User: The target is a lytic transglycosylase domain-containing protein from Burkholderiales.

Target sequence: MIPAEFFALAQQCAPNVHPVTMAAVVHVESGLNPFAIGVVGGRLERQPRNFYEALATIRELVRTGWNFSVGVAQVNRYQLEKRGVSYENALDACTSLRVGGVILGECYDRAFAKSGDAQAALQQSFSCYYSGNFSRGFAADVPGGSSYVQRVLSSANRINRAAAIPLARTQNTQSSQEAQP

Starting minibinder: MKKRGVYLGDDDDAYYVEIDDNGRIVYKKDPELAKKAKKELKEAGISLKDYKAAYEFLVKKYNK

This is the structural model for those sequences.
């Protein structure tokens, strides 16, 4: 469940991204953990417990040449470096959201410039955020599994349903289940 | 043995970060390093409760 204070923070720190969209992305990226670290090709035995453990981990990853993503929005180290954002600041939730929002907006603008389709561009922006390209985020991470874009859309749908009245049951279950068997 | 990624944990123990050749990152406790680090911080006049100053000192000492 997304805390109400997170939507306010997302609105403040990443105003170019709808708060539900940002909440869905960061829920998938970090579970809203500001100390989260994701290592490409590696594995932490556990996530850092606090700011200084996270920073110590990051410094070792940098020293040994690993690729990783940092913070509540999981901004990639090379995006942080390109934009002059320190790793210390990337662990701050507002900074992570702001940088993540800028990247997502850039992805969206590039996708929209090509197709002119707002919904397609939004989904392509999730793929671009995930992988740097408009296609890889639509592929399943493992055979039979979900794609990144599917996980973001599912997260957004759950967030929107949590805000909706619980008795709106007719549109999602009747059409799919009554048509199948 | 040269240890890197050294920090003091909330439990008053020292930890260091180890990354193996397979990309596995582990957090290891070192009570003797904790005693050494606390002594060095006190000799440098750095309060153990000043976590930022303590961290920056340990970075300079162990993460060159």

Reply: All structures and binding effects discussed here are computed, not measured.

User: What does mutating the binder's Tyr51 to Lys do?

Reply: It is predicted to be helpful. In the binder's second helix, both the old ring and the new lysine rest against the target's Tyr52, so the contacts do not explain the gain. This variant becomes the reference.

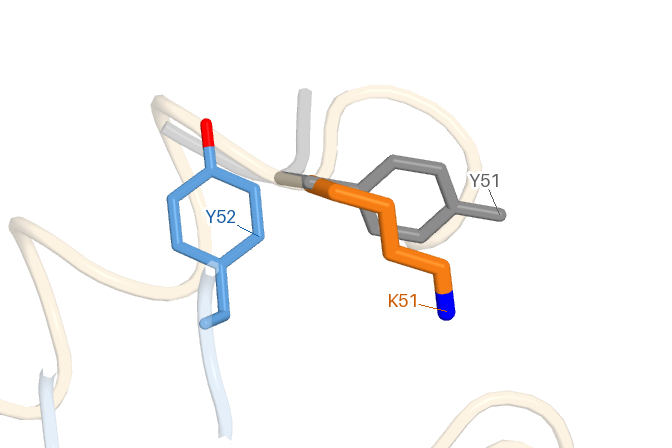
Tyr51 to Lys beside the target's Tyr52, with the old side chain gray, the new one orange and target residues blue. Each close-up shows one of several predicted models, with close polar atoms joined by dashes; the discussion ignores those that don't recur across predictions.

User: What about Arg4 to Gln, in a binder loop?

Reply: Predicted affinity falls sharply. Arg4 lies against the target's Arg63 despite their like charges, and with glutamine the binder has no reliable modelled placement. Removing a possible repulsion is apparently not enough. The reference keeps arginine.

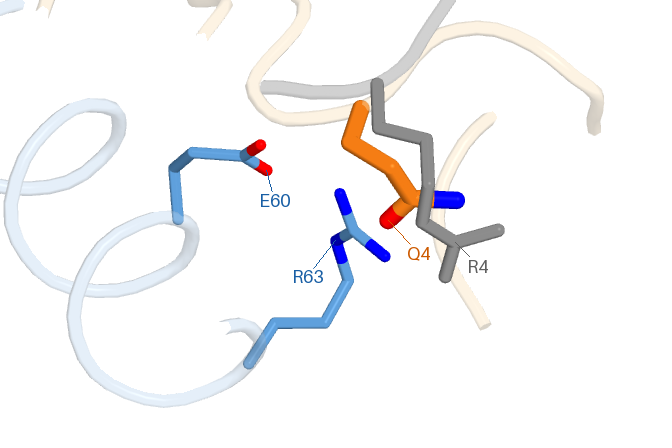
Arg4 to Gln, with the target's Glu60 and Arg63.

User: And Ile25 to Lys, in the third strand?

Reply: This is expected to reduce affinity greatly. Ile25 nestles against the target's Val39, Leu44 and Leu61, while its backbone hydrogen-bonds to that of Arg43 and Glu45. The variant cannot be positioned with confidence, probably because lysine puts a charge into a hydrophobic patch. Isoleucine stays.

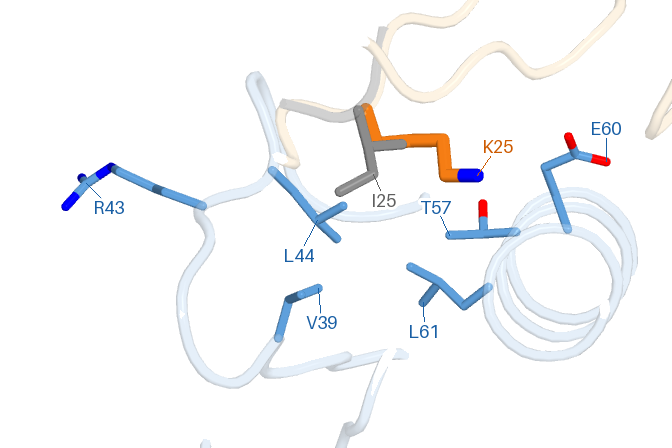
Ile25 to Lys, with target residues including Val39, Leu44 and Leu61.

User: How does Gly23 to Pro fare, in the same strand?

Reply: It is predicted to be very harmful and is discarded. Gly23 makes a backbone hydrogen bond with the target's Arg43, and with proline no dependable binding arrangement emerges. Proline lacks an amide hydrogen and restricts the backbone, so it may disrupt that pairing.

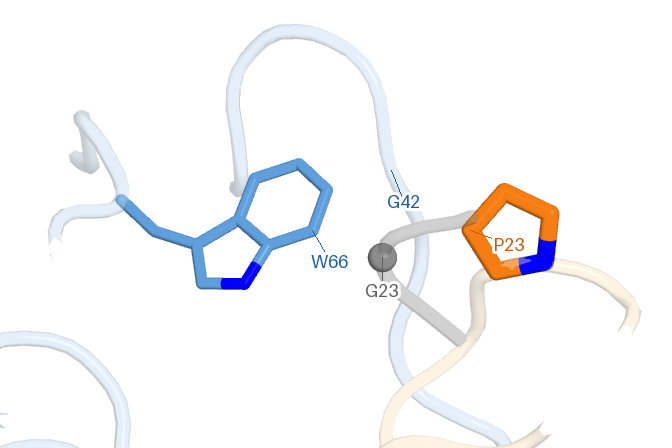
Gly23 to Pro, with the target's Gly42 and Trp66.

User: What if Val17 to Thr, Asp20 to Asn, Gly23 to Trp and Tyr27 to Phe come together?

Reply: Predicted affinity decreases steeply, and the binder's placement becomes uncertain. In the reference's second strand, Val17 contacts the target's Ala56, Thr57 and Glu60, while Asp20 only grazes Trp66. In the third, Tyr27 hydrogen-bonds to the target's Thr57. Threonine adds polarity, tryptophan adds bulk where glycine pairs with the target, and phenylalanine lacks a hydroxyl. No single mutation can be blamed, and none is kept.

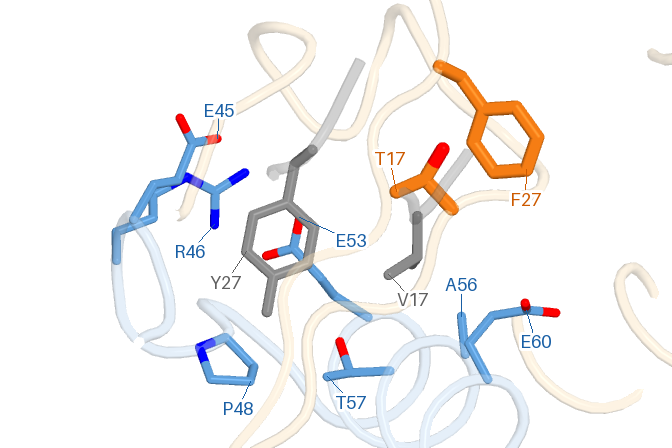
Tyr27 to Phe and Val17 to Thr, laid onto the earlier design's pose, with target residues including Glu53, Ala56, Thr57 and Glu60.

User: What happens with Arg4 to Ile?

Reply: The mutation is predicted to diminish binding severely. Where arginine meets the target's Arg63, isoleucine leaves no trustworthy model of the complex. A branched hydrocarbon seems no better suited here than glutamine, so the reference stands.

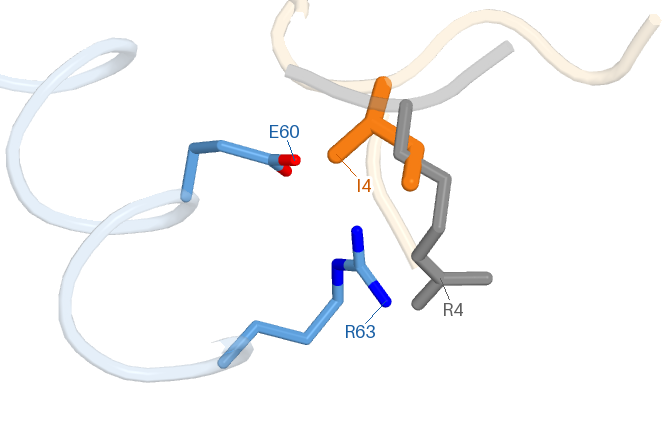
Arg4 to Ile, with the target's Glu60 and Arg63.

User: How about combining Gly5 to Asp, Tyr7 to Trp, Val26 to Tyr and Lys51 to Leu?

Reply: The combination is expected to reduce affinity. Loop residue 5 trades a backbone hydrogen bond to the target's Glu60 for salt bridges with Arg59 and Arg63. Trp7, in the first strand, still covers the target's Glu53 and Ala56 but loses the hydrogen bond to Glu53. Tyr26 and Leu51 keep their target partners, Glu45 and Tyr52.

Elsewhere, the binder's Arg4 loses contact with Arg63, Val17 leaves Ala56, and Asp10 loses its hydrogen bond to Asn50. These losses may outweigh the new salt bridges, and the set is dropped.

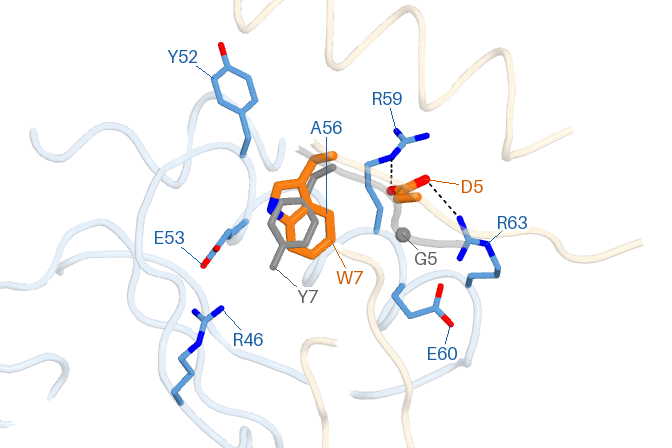
Tyr7 to Trp and Gly5 to Asp, with target residues including Glu53, Ala56, Arg59, Glu60 and Arg63.

User: What does Tyr27 to Leu do?

Reply: Predicted affinity falls a long way. Besides bonding to the target's Thr57, Tyr27 lies along Glu45, Arg46 and Glu53 and makes a backbone hydrogen bond to Glu45. The leucine variant finds no convincing placement, perhaps because it lacks a broad ring with a polar group. Tyrosine remains.

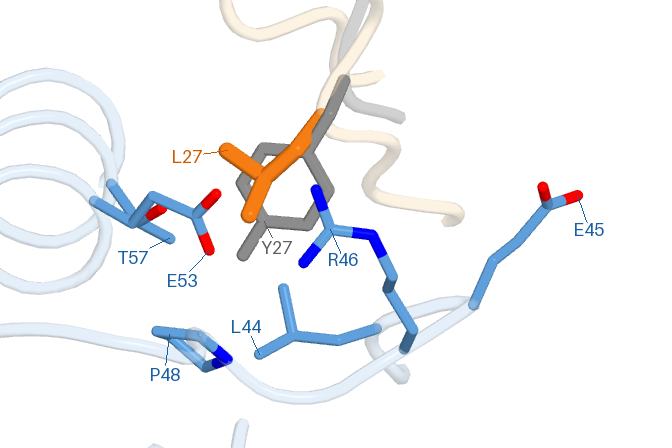
Tyr27 to Leu, with target residues including Glu45, Arg46, Glu53 and Thr57.

User: And Tyr27 to Ala?

Reply: This too is predicted to be very harmful. Alanine only brushes the target's Arg46 and Glu53, and the position's hydrogen bonds disappear. The binder's Tyr7 gains contact with Tyr52, while Asp10 touches Asn50 without bonding to it. A methyl group is probably too small for this site, and the reference is unchanged.

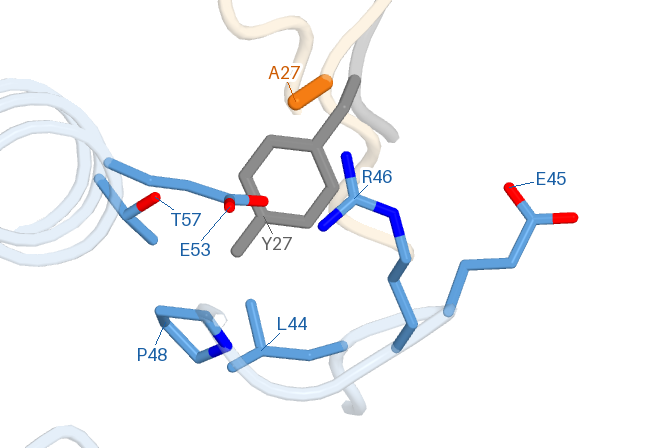
Tyr27 to Ala, with target residues including Glu45, Arg46, Glu53 and Thr57.

User: What about the neighboring Val26 to Ser?

Reply: Predicted affinity increases, making this the new reference. Valine leans on the target's Glu45, whereas serine hardly reaches it. Meanwhile the binder's Tyr27 switches a hydrogen bond from the target's Thr57 to the backbone of Arg46. A smaller neighbor may let the ring settle differently.

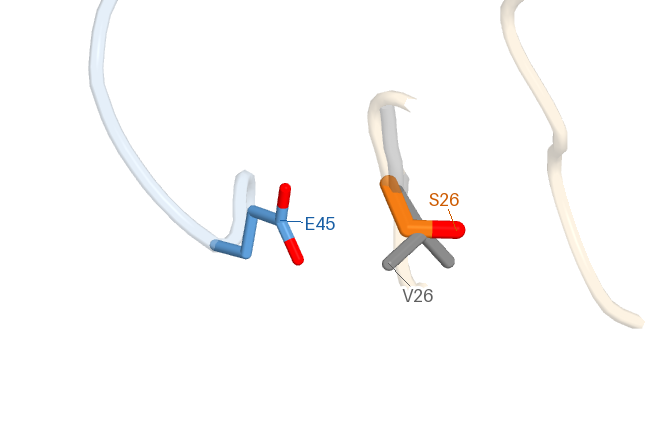
Val26 to Ser, with the target's Glu45.

User: What comes of Arg4 to His, Ala34 to Thr, Val59 to Ala and Asn63 to Asp together?

Reply: They are predicted to boost binding, and all enter the reference. His4 keeps contact with the target's Arg63 without the close like charge. Both histidine and arginine have flat groups able to stack on an arginine, though this does not fully explain glutamine's result.

Near the binder's end, Asp63 forms a salt bridge with the target's Arg59, which asparagine scarcely touched. Ala59, in the second helix, still meets that arginine, and position 34, in the first, has no steady contact before or after. Gly5 loses its bond to the target's Glu60. Better charge matching is a plausible cause, but no mutation is tested alone.

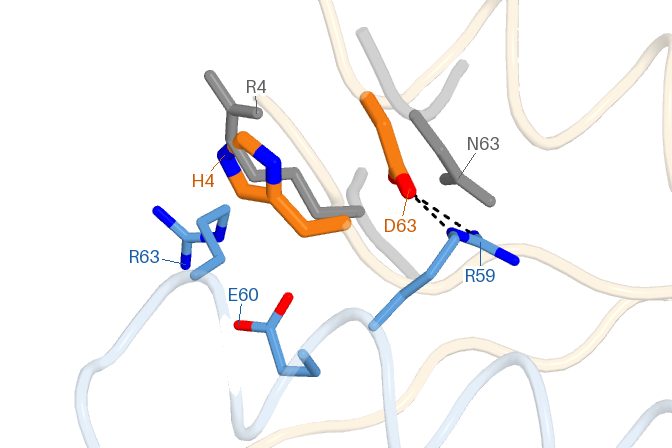
Arg4 to His and Asn63 to Asp, with the target's Arg59, Glu60 and Arg63.

User: How does Ile25 to Val compare?

Reply: It is predicted to be harmless, with no clear gain. Valine keeps the backbone bonds and the contact with the target's Leu44 but no longer reaches Val39 or Leu61. The binder's Arg24 now meets Arg43, and Tyr27 bonds to Thr57 again instead of Arg46. A smaller hydrophobic residue seems sufficient, though the reference retains isoleucine.

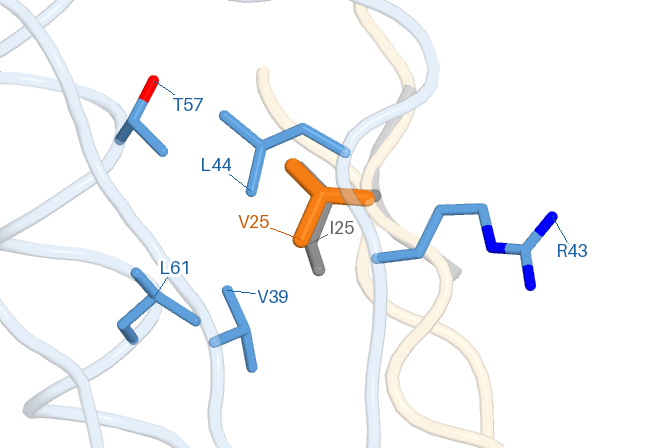
Ile25 to Val, with target residues including Val39, Leu44 and Leu61.

User: What about Tyr7 to Met?

Reply: Predicted affinity decreases, so tyrosine stays. Methionine still touches the target's Glu53 and Ala56, but the hydrogen bond to Glu53 is gone, which is the likely cost. The binder's His4 gains contact with Glu60, and Tyr27 shifts its bond from Arg46 to Thr57.

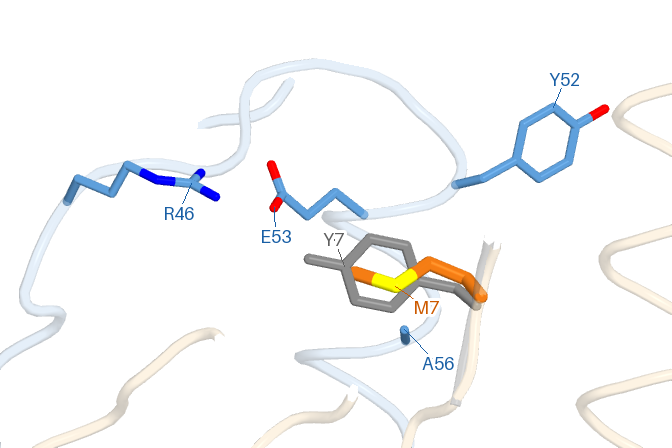
Tyr7 to Met, with the target's Arg46, Tyr52, Glu53 and Ala56.

User: And Tyr27 to Trp?

Reply: Predicted affinity holds about level, and the reference keeps tyrosine. Tryptophan gives up the hydrogen bonds to the target's Glu45 and Arg46, but bonds to Thr57 and extends its packing to Leu44 and Pro48. It seems to supply the broad, hydrogen-bonding ring that leucine and alanine lack.

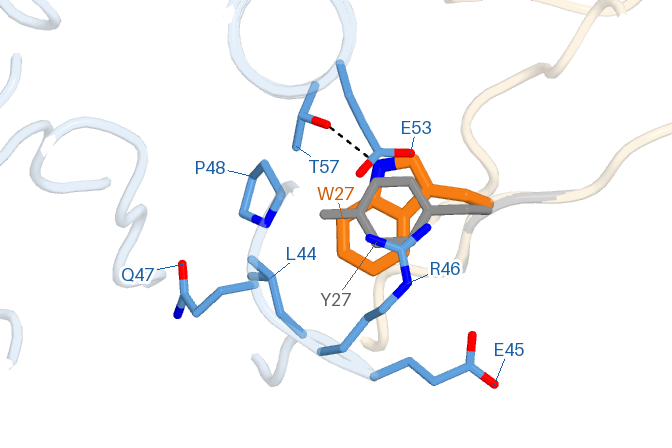
Tyr27 to Trp, with target residues including Leu44, Arg46, Pro48 and Thr57.

User: What does Asp10 to Glu do?

Reply: It is predicted to be harmless but is not adopted. In this binder loop, aspartate hydrogen-bonds to the target's Asn50, while the longer glutamate only skims it. That bond appears dispensable.

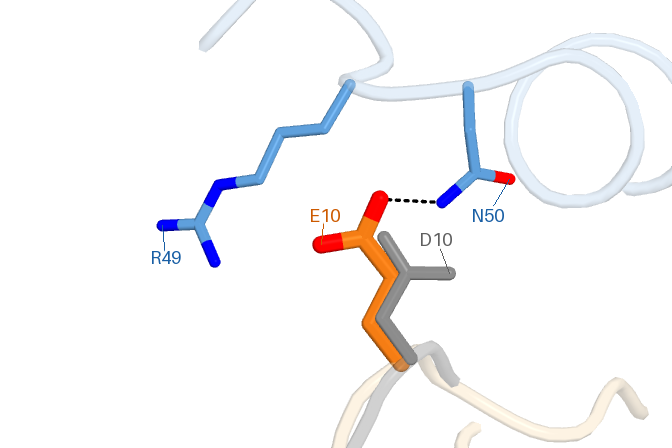
Asp10 to Glu, with the target's Arg49 and Asn50.

User: Which design is best overall, and what does this target want?

Reply: The best carries Arg4 to His, Val26 to Ser, Ala34 to Thr, Tyr51 to Lys, Val59 to Ala and Asn63 to Asp. Its predicted affinity is far above the starting design's, and its interface is modelled with confidence.

Final sequence: MKKHGVYLGDDDDAYYVEIDDNGRISYKKDPELTKKAKKELKEAGISLKDKKAAYEFLAKKYDK

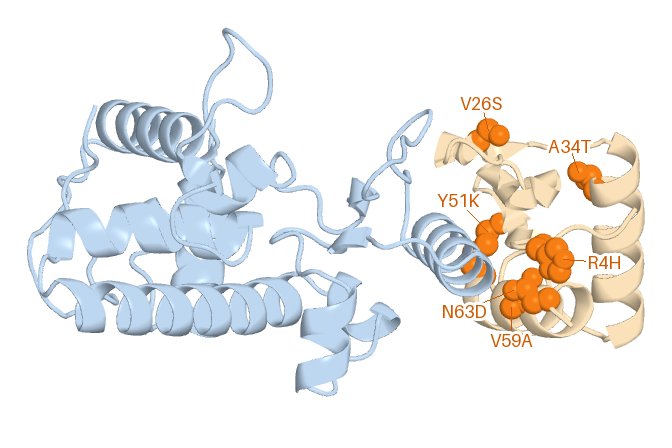
The final complex, with the target pale blue, the binder pale orange and side chains that differ from the start as orange spheres.

The predictions favor a binder strand that pairs with the backbone of the target's Arg43 and Glu45, with glycine at 23, isoleucine or valine at 25, serine at 26, and tyrosine or tryptophan at 27. They also favor Tyr7 bonding to the target's Glu53 and Lys51 beside its Tyr52. The binder's Val17, Ile19 and Tyr55 pack along the target's helix, though none is tested alone. His4 and Asp63, favored only as part of a group, face the target's Arg63 and Arg59, while position 10 accepts either acidic residue.

The predictions argue against glutamine or isoleucine at binder position 4, methionine at 7, proline at 23, lysine at 25, and leucine or alanine at 27.